The target is ribonuclease P protein component 4 from unclassified Candidatus Micrarchaeota.

Target sequence: MNAEEIARERIRKLLQMAREVLGKDEKLSKRYVELAKRIAMRHRIKLGNKLFCKKCGTIFVQGKTLRVRVSNKIPVYVCLACGAARKVGARATFK

Starting antibody Fv, numbered sequentially along the heavy (H:) and light (L:) chains: VH: QITLKESGPTLVKPTQTLTLTCTVSGFSLTSYFVHWIRQPPGKALEWLGVIYRTGYTDYNAAFMSRLTITKDNSKNQVVLTMNNMDPVDTATYYCARSSLFISAFDYWGQGTLVTVSS VL: DIQMTQSPSSLSASVGDRVTITCKASQDVSKVLAWYQQKPGKAPKLLIYDASTRFTGVPDRFSGSGYGTDFTFTISSLQPEDIATYFCQQLNQEPLTFGQGTKLEIK

Folding the sequences together gives this model.
Amino acid sequence: MNAEEIARERIRKLLQMAREVLGKDEKLSKRYVELAKRIAMRHRIKLGNKLFCKKCGTIFVQGKTLRVRVSNKIPVYVCLACGAARKVGARATFK
Amino acid sequence: QITLKESGPTLVKPTQTLTLTCTVSGFSLTSYFVHWIRQPPGKALEWLGVIYRTGYTDYNAAFMSRLTITKDNSKNQVVLTMNNMDPVDTATYYCARSSLFISAFDYWGQGTLVTVSS
Amino acid sequence: DIQMTQSPSSLSASVGDRVTITCKASQDVSKVLAWYQQKPGKAPKLLIYDASTRFTGVPDRFSGSGYGTDFTFTISSLQPEDIATYFCQQLNQEPLTFGQGTKLEIK
């Protein structure tokens, strides 16, 4: 694996750990997201806006930290931790 | 003890503005979300909107043009303002809380009946 | 908007009976569904959230199941104090929407 592939794997693991700990420790969940963001920034990896709230750093879990509404046929992600809302595009993915 | 209580006028004339206050106790408005819901007599519950712990709001689009939700964290108060009231707006109005941990309204106020008539 | 349709609209049962109420969503709501009990003149009380998780203090005769669009609420052995109207609610997508209610009476 090259350095970018290793960084992507570390990001995936951190984001999964953030989801798993969310119900037990919200602060630790946010810390895992912050660590993932720092790795992505260092390696110029684009995470998009579907994985976590860009305003408060909360990991998105449908029905727990994320609610969806539709505005003019476009999905809008609402962060239930802070209420920030953001239109999301079909092309924003992390792989 | 967790409580929510709605207060405000019980009779409003058509076209007037309704202002209801939800006073909360036993939890912080900086940690929980407060919703407004109404129930017309003999009909289903209708969700009006929410104010999140940060003060951001979302509204049911059917009411968005005449609905405002605000709060004062230090006074433990959430305020509903609904403009241009009509007799079809006659309902029991509730405030209720939710959180990140329970995807539901776990505690409700007792409700207040608001009658809109001339 | 996601429509929540309950069946039946009313029902009458004897103490000790198993009671089943269904709720159907017009669109996928995952497991983000709650059940409430409302007695006349009172606010709703939360019974079940996340389709199947009982709220604190709720007796174990109350249960829920389902995922996606089809949900079931069950009272395993009906008690006299269970006379109420029962509602489902989806919280997956705004606007948050409620079922029209099922009125439960005891024979």
């Amino acid at each position: 694996m090259n350095a970018e592939e290793i960084a992507r794997e570390r990001i995936r693991k951190l984001l999964q750990m953030a989801r798993e700990v969310l119900g037990k420790d919200e602060k630790l969940s946010k810390r895992y997201v912050e660590l993932a963001k720092r790795i992505a920034m260092r390696h110029r990896i684009k995470l998009g806006n579907k994985l976590f709230c860009k305003k408060c750093g909360t990991i998105f879990v449908q029905g727990k930290t994320l609610r969806v509404r539709v505005s003019n046929k476009i999905p809008v992600y609402v962060c239930l931790a802070c209420g920030a809302a953001r239109k999301v595009g079909a092309r924003a993915t992390f792989k | 003890q967790i409580t929510l209580k709605e207060s405000g006028p019980t009779l409003v004339k058509p076209t007037q503005t309704l202002t209801l206050t939800c006073t909360v106790s036993g939890f912080s408005l900086t940690s929980y979300f407060v919703h407004w819901i109404r129930q017309p007599p003999g009909k289903a519950l209708e969700w009006l909107g929410v104010i999140y712990r940060t003060g951001y709001t979302d509204y049911n689009a059917a009411f968005m043009s005449r609905l405002t939700i605000t709060k004062d964290n230090s006074k433990n108060q959430v305020v509903l303002t609904m403009n241009n009231m009509d007799p079809v707006d006659t309902a029991t109005y509730y405030c209720a809380r939710s959180s990140l941990f329970i995807s539901a309204f776990d505690y409700w106020g007792q409700g207040t009946l608001v009658t809109v008539s001339s | 908007d996601i429509q929540m349709t309950q069946s039946p609209s009313s029902l009458s049962a004897s103490v000790g009976d198993r009671v089943t109420i269904t709720c159907k969503a017009s669109q996928d709501v995952s497991k983000v569904l709650a059940w409430y009990q409302q007695k006349p003149g009172k606010a709703p009380k939360l019974l079940i959230y996340d389709a199947s998780t009982r709220f604190t203090g709720v007796p174990d005769r109350f249960s829920g199941s389902g995922y996606g669009t089809d949900f079931t609420f069950t009272i395993s052995s009906l008690q006299p104090e269970d006379i109420a109207t029962y509602f489902c609610q989806q919280l997956n997508q705004e606007p948050l929407t409620f079922g029209q209610g099922t009125k439960l009476e005891i024979k």

All structures and binding changes described here are computational predictions, not experimental observations.

## Mutant 1: H:Y56I and H:F101T

With H:Y56I and H:F101T, the binder is predicted to bind the target more tightly than the starting design does. In CDR-H2, isoleucine rests against target G83 as tyrosine did. In CDR-H3, H:F101 only grazes target L22 and G23, and its replacement only grazes target K64. These contacts do not explain the gain, and neither mutation can be credited alone. The double mutant becomes the parent sequence, the basis for comparison.

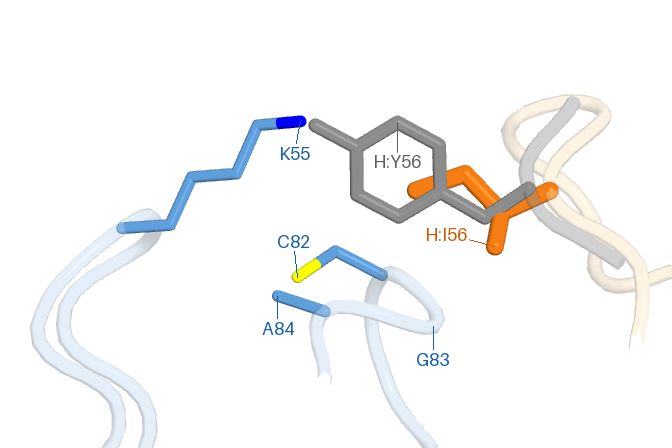
H:Y56I near target K55, C82, G83 and A84, with the old side chain in gray, the new one in orange and target residues in blue. Dashes in these pictures mark polar contacts in a single prediction; the text counts only contacts that most of the models share.

## Mutant 2: H:R53I

With H:R53I in place, predicted binding falls sharply. The CDR-H2 arginine forms a salt bridge with target E26, lies against target A81 and hydrogen-bonds to its backbone. The mutant cannot be placed reliably on the target. Isoleucine's side chain can supply neither polar interaction, which probably accounts for the loss. The parent sequence is retained.

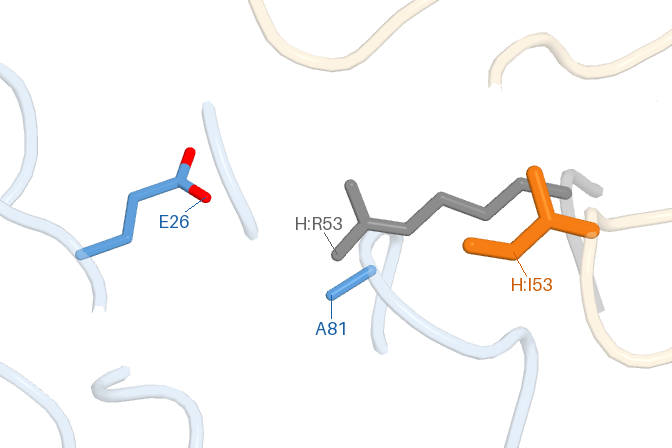
H:R53I with target E26 and A81.

## Mutant 3: H:L100E

The H:L100E mutant, set against the parent sequence, is predicted to be a much weaker binder. The CDR-H3 leucine sits against target T65, L80 and A81, whereas glutamate yields no dependable binding geometry. Burying a carboxylate on this largely nonpolar patch, close to target E26, is probably costly. Leucine stays.

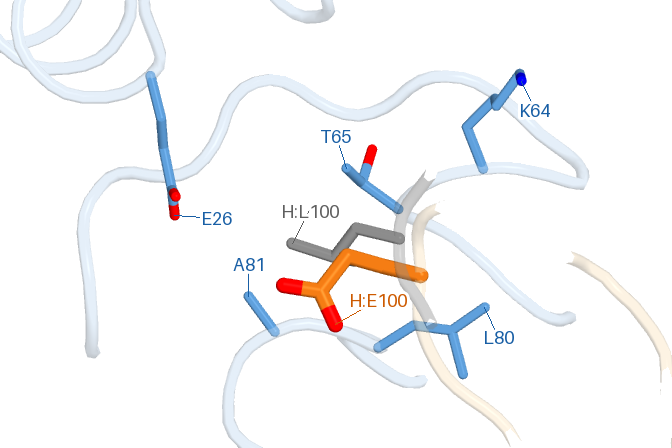
H:L100E with target E26, K64, T65, L80 and A81.

## Mutant 4: H:L100Y and L:S30Q

According to the model, combining H:L100Y with L:S30Q likely enhances binding. Tyrosine keeps leucine's contacts with target T65, L80 and A81 and adds packing and a hydrogen bond with target E26. In CDR-L1, glutamine reaches target Q62, where serine had no consistent partner. H:Y52 also gains contact with target C82. Either mutation could be responsible, and both enter the parent sequence.

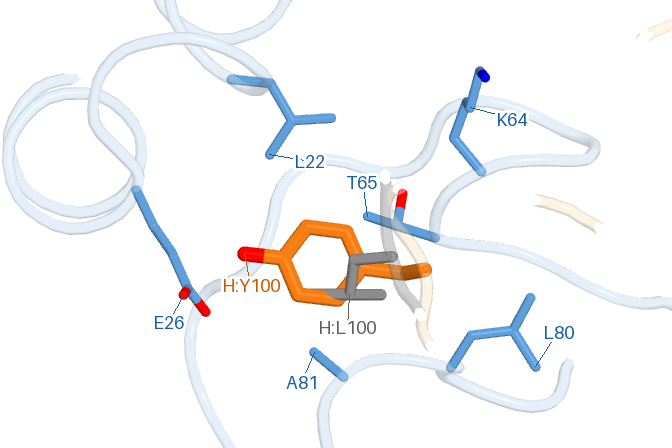
H:L100Y with target L22, E26, T65, L80 and A81.

## Mutant 5: H:Y100D

With H:Y100D, the binder is expected to bind far less tightly. Tyrosine spans target E26, T65, L80 and A81, but the aspartate mutant has no well-defined placement. Together with the glutamate result, this suggests that the site disfavors negative charge, through the cost of shedding water or repulsion from target E26. The mutation is not kept.

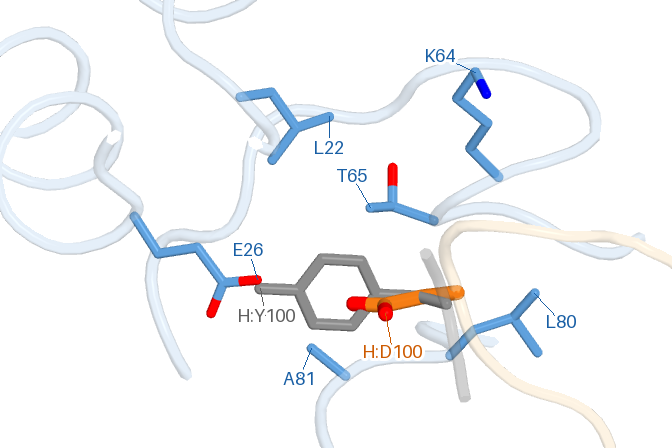
H:Y100D with target L22, E26, T65, L80 and A81.

## Mutant 6: H:Y100V

With H:Y100V in place, computed binding falls. Valine retains contact only with target T65, giving up E26, L80 and A81. It is less damaging than aspartate, but this short, beta-branched side chain seems unable to reach across the patch. The parent sequence is unchanged.

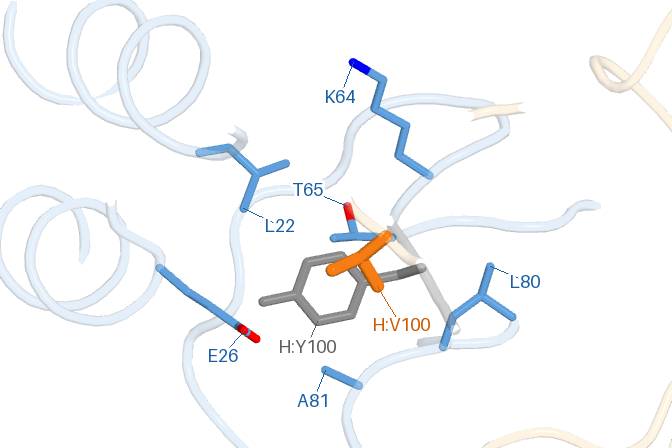
H:Y100V with target L22, E26, T65, L80 and A81.

## Mutant 7: L:Q30L

The L:Q30L mutant is predicted to be roughly equivalent to the parent sequence as a binder. Leucine lies against target Q62 as glutamine does, so the amide appears dispensable. Elsewhere, H:T101 gains a backbone hydrogen bond to target K64, while L:N92 loses its main-chain bond with target V68. The parent sequence keeps glutamine.

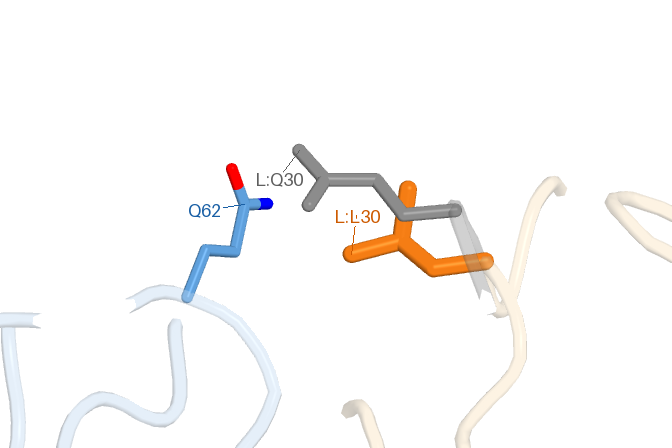
L:Q30L with target Q62.

## Mutant 8: H:F33M

The model indicates that H:F33M likely enhances binding. Both side chains at this CDR-H1 position contact target L80. The backbone hydrogen bonds of H:T101 and L:N92 change just as in mutant 7, where no benefit followed, so the contacts offer no clear explanation. Flexible methionine may simply fit target L80 better than a rigid ring. H:F33M joins the parent sequence.

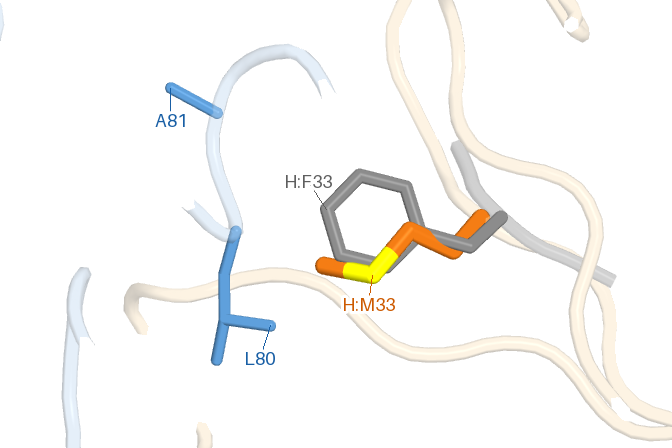
H:F33M with target L80 and A81.

## Mutant 9: H:Y100L

With H:Y100L, the binder is predicted to bind more tightly. In the parent sequence, which now carries H:M33, tyrosine contacts target L22, E26, T65 and A81 but no longer L80. Leucine gives up target L22 and E26, including the hydrogen bond, and recovers L80, while H:T101 settles against target G23.

Nonpolar fit around target L80 may therefore matter more than the extra polar bond. The result also cautions against crediting tyrosine for mutant 4, although the background differs. Leucine is carried forward.

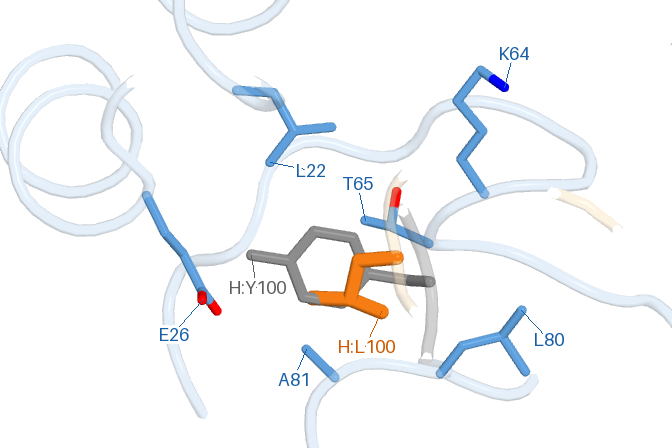
H:Y100L with target L22, E26, T65, L80 and A81.

## Mutant 10: H:T54S and H:S103A

With H:T54S and H:S103A in place, modelled binding falls. In CDR-H2, serine lacks threonine's methyl group but still touches target C82 and hydrogen-bonds to its backbone. In CDR-H3, alanine loses the hydrogen bond from H:S103 to the backbone of target G63 and only brushes that residue. This pair alone cannot show which mutation carries the cost, and neither is kept.

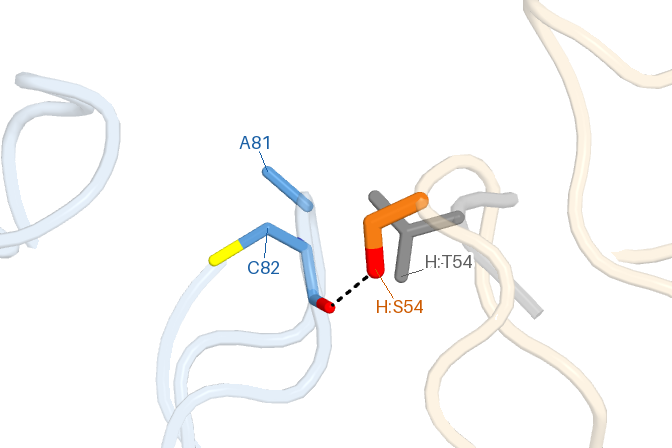
H:T54S with target A81 and C82.

## Mutant 11: H:S103R and L:E94D

The mutant carrying H:S103R and L:E94D is computed to be a far weaker binder than the parent sequence. Before mutation, H:S103 hydrogen-bonds to the backbone of target G63. L:E94, in CDR-L3, lies along target R67 and R69, forms a salt bridge with R69 and pairs its backbone with that of V68. No reliable complex emerges for the mutant. Arginine may be too bulky, aspartate too short, or both. Neither is retained.

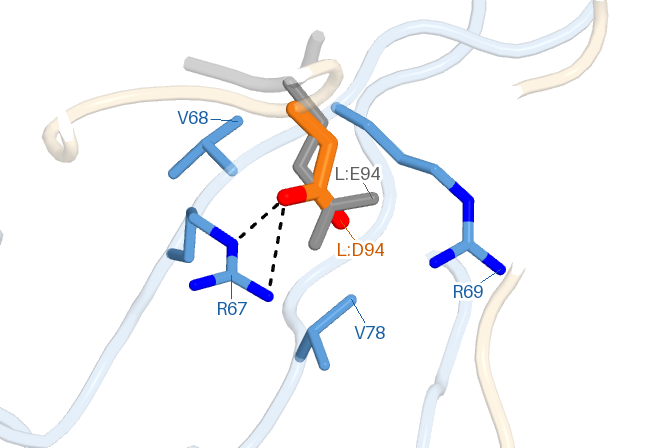
L:E94D with target R67, V68, R69 and V78.

## Mutant 12: H:Y52V

According to the model, H:Y52V likely has little effect on binding. The CDR-H2 tyrosine covers target L80, C82 and G83, which valine scarcely reaches, and L:N92 gains packing against target Q62. The ring may contribute less than its contacts suggest, or the light-chain gain may offset its loss. The parent sequence keeps tyrosine.

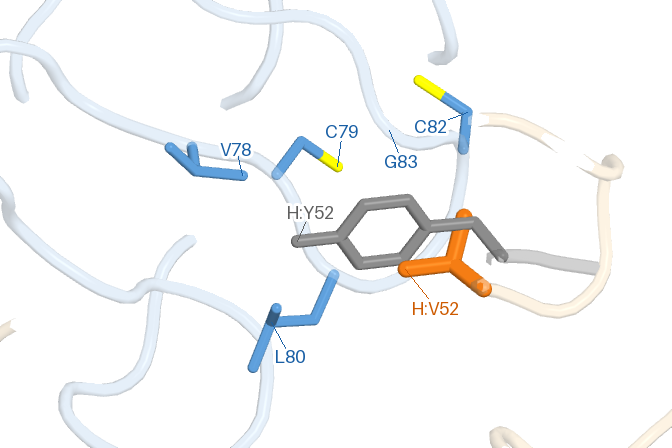
H:Y52V with target V78, C79, L80, C82 and G83.

## Mutant 13: H:T54V

With H:T54V, the binder is predicted to bind much less tightly. Valine resembles threonine in shape and still touches target C82, but has no hydroxyl to bond with its backbone. H:Y52 also loses contact with target C82, and new packing by L:V32 and L:N92 against target Q62 does not compensate. The missing hydrogen bond is the likeliest cause, and threonine stays.

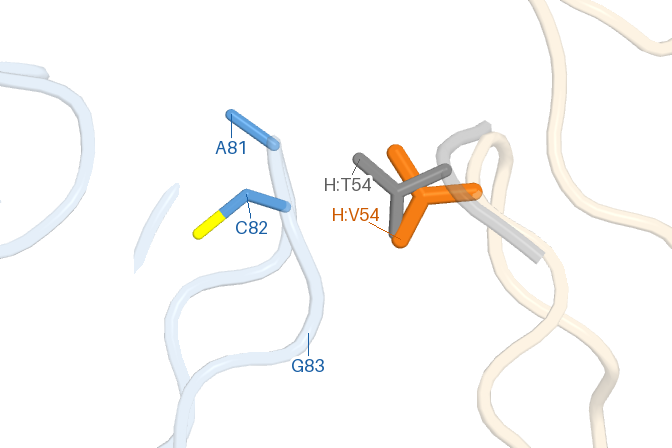
H:T54V with target A81, C82 and G83.

## Mutant 14: H:R53D

With H:R53D in place, predicted binding drops steeply. Aspartate loses the salt bridge to target E26 and the hydrogen bond to target A81, which it hardly contacts, and its charge may repel E26. The disturbance spreads: H:M33 leaves target L80, and H:T101 leaves target G23 and K64, although L:Q30 and L:N92 gain packing against target Q62. The mutation is not kept.

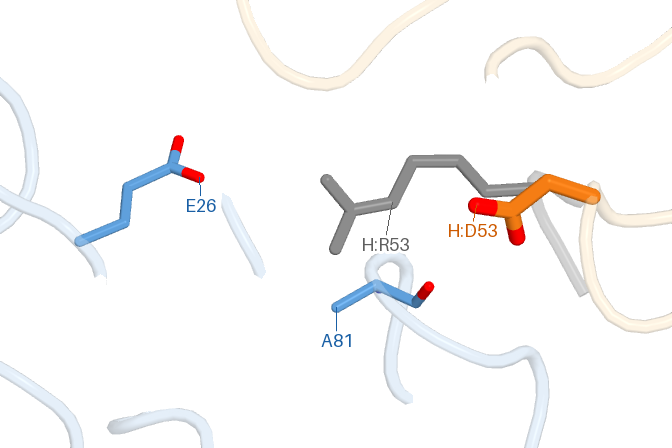
H:R53D with target E26 and A81.

## Mutant 15: H:R53Y

The H:R53Y mutant, compared with the parent sequence, is expected to be a much weaker binder. Tyrosine preserves the hydrogen bond to the backbone of target A81 and lies against A81 and C82, but forms no salt bridge with target E26. H:M33 and H:T101 lose the same contacts as in mutant 14. Packing and hydrogen bonding apparently cannot replace the charge pair, and arginine is retained.

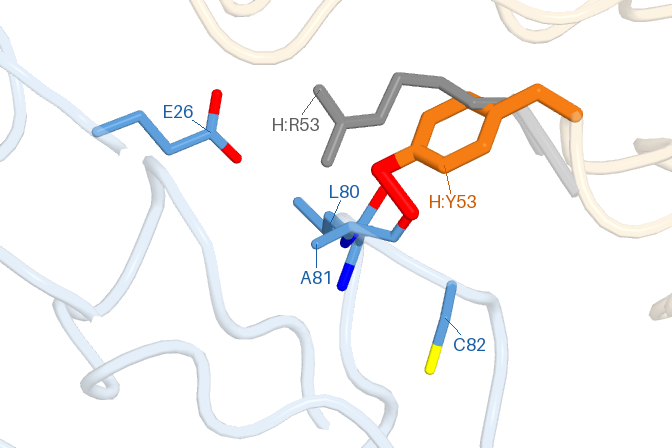
H:R53Y with target E26, L80, A81 and C82.

## Mutant 16: H:R53Q and L:D50L

The model indicates that H:R53Q with L:D50L likely diminishes binding greatly. Glutamine still touches target A81 and hydrogen-bonds to the backbone of target L80 instead, but the salt bridge to target E26 is gone. In CDR-L2, leucine removes a second salt bridge, from L:D50 to target K64. H:T101 loses its contacts, while L:V32 gains target Q62 and L:N92 regains its backbone bond with target V68.

The other H:R53 mutants suggest that losing arginine could suffice, so the cost of L:D50L is unresolved. The parent sequence is unchanged.

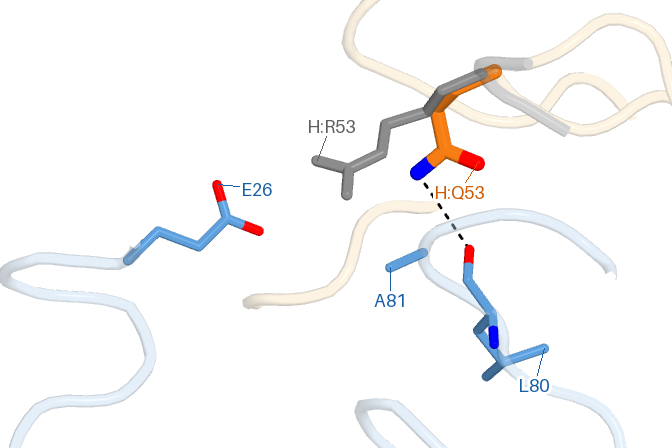
H:R53Q with target E26, L80 and A81.

## Mutant 17: H:T54S

With H:T54S alone, the binder is predicted to bind less tightly. Both the packing and the hydrogen bond with target C82 persist, so the contacts do not explain the loss. Threonine's methyl group may help orient the hydroxyl. This mutation could account for the similar decline in mutant 10, leaving no clear cost for H:S103A. Threonine is kept.

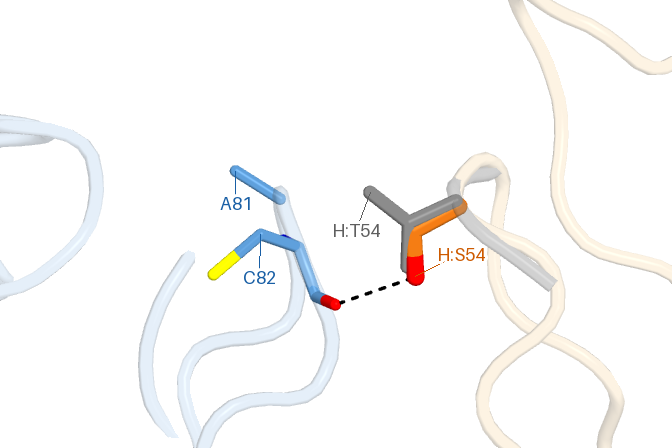
H:T54S with target A81 and C82.

## Mutant 18: H:Y52D

With H:Y52D in place, computed binding falls sharply. Tyrosine lies over target L80, C82 and G83, whereas the aspartate mutant cannot be positioned with confidence. Because valine is tolerated here, the likely problem is a charge against this largely nonpolar surface, more than removal of the ring. The parent sequence stands.

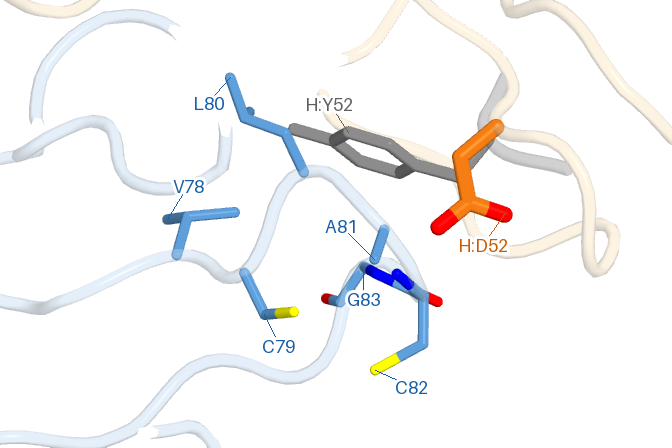
H:Y52D laid onto the pose of the parent sequence, with target V78, C79, L80, A81, C82 and G83.

## Final design and target preferences

The best design overall is mutant 9, which differs from the start by H:F33M, H:Y56I, H:F101T and L:S30Q. It is predicted to bind far better than the starting design, with moderate confidence in the modelled interface.

Final sequence: VH: QITLKESGPTLVKPTQTLTLTCTVSGFSLTSYMVHWIRQPPGKALEWLGVIYRTGITDYNAAFMSRLTITKDNSKNQVVLTMNNMDPVDTATYYCARSSLTISAFDYWGQGTLVTVSS VL: DIQMTQSPSSLSASVGDRVTITCKASQDVQKVLAWYQQKPGKAPKLLIYDASTRFTGVPDRFSGSGYGTDFTFTISSLQPEDIATYFCQQLNQEPLTFGQGTKLEIK

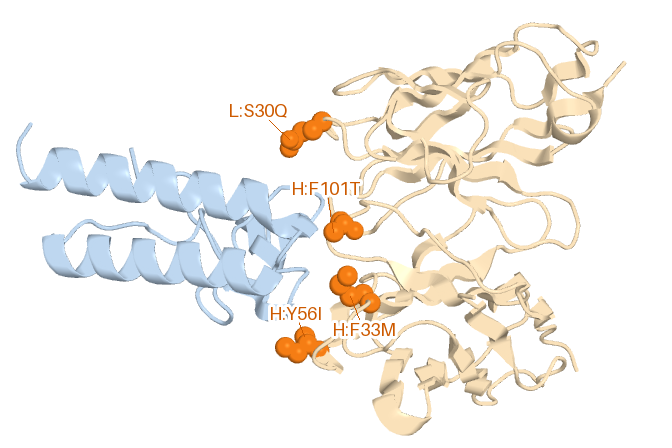
The final complex, with the target in pale blue, the binder in pale orange and side chains that differ from the start as orange spheres.

The predictions favor a binder that grips the target L80–G83 segment with well-placed polar groups beside nonpolar packing. H:R53 supplies a long, positive side chain that reaches both target E26 and the A81 backbone. H:T54 supplies a hydroxyl for the target C82 backbone, with serine only a partial substitute. H:L100 is preferred over tyrosine on target T65, L80 and A81 when H:M33 is present, and H:M33 is itself favored over phenylalanine against target L80.

Along target Q62–R69, the favored design keeps hydrogen bonds from H:S103, H:T101 and CDR-L3, salt bridges from H:D58 and L:E94 to target R69, and another from L:D50 to target K64, although their separate contributions are untested. H:I56, H:T101 and L:Q30 are supported only as members of paired mutations. There is some latitude at L:Q30, which accepts leucine, and at H:Y52, which accepts valine.

The predictions disfavor acidic residues in place of H:Y52, H:R53 or H:L100, neutral replacements for H:R53, removal of the H:T54 hydroxyl, and a side chain at H:100 too short to span its patch.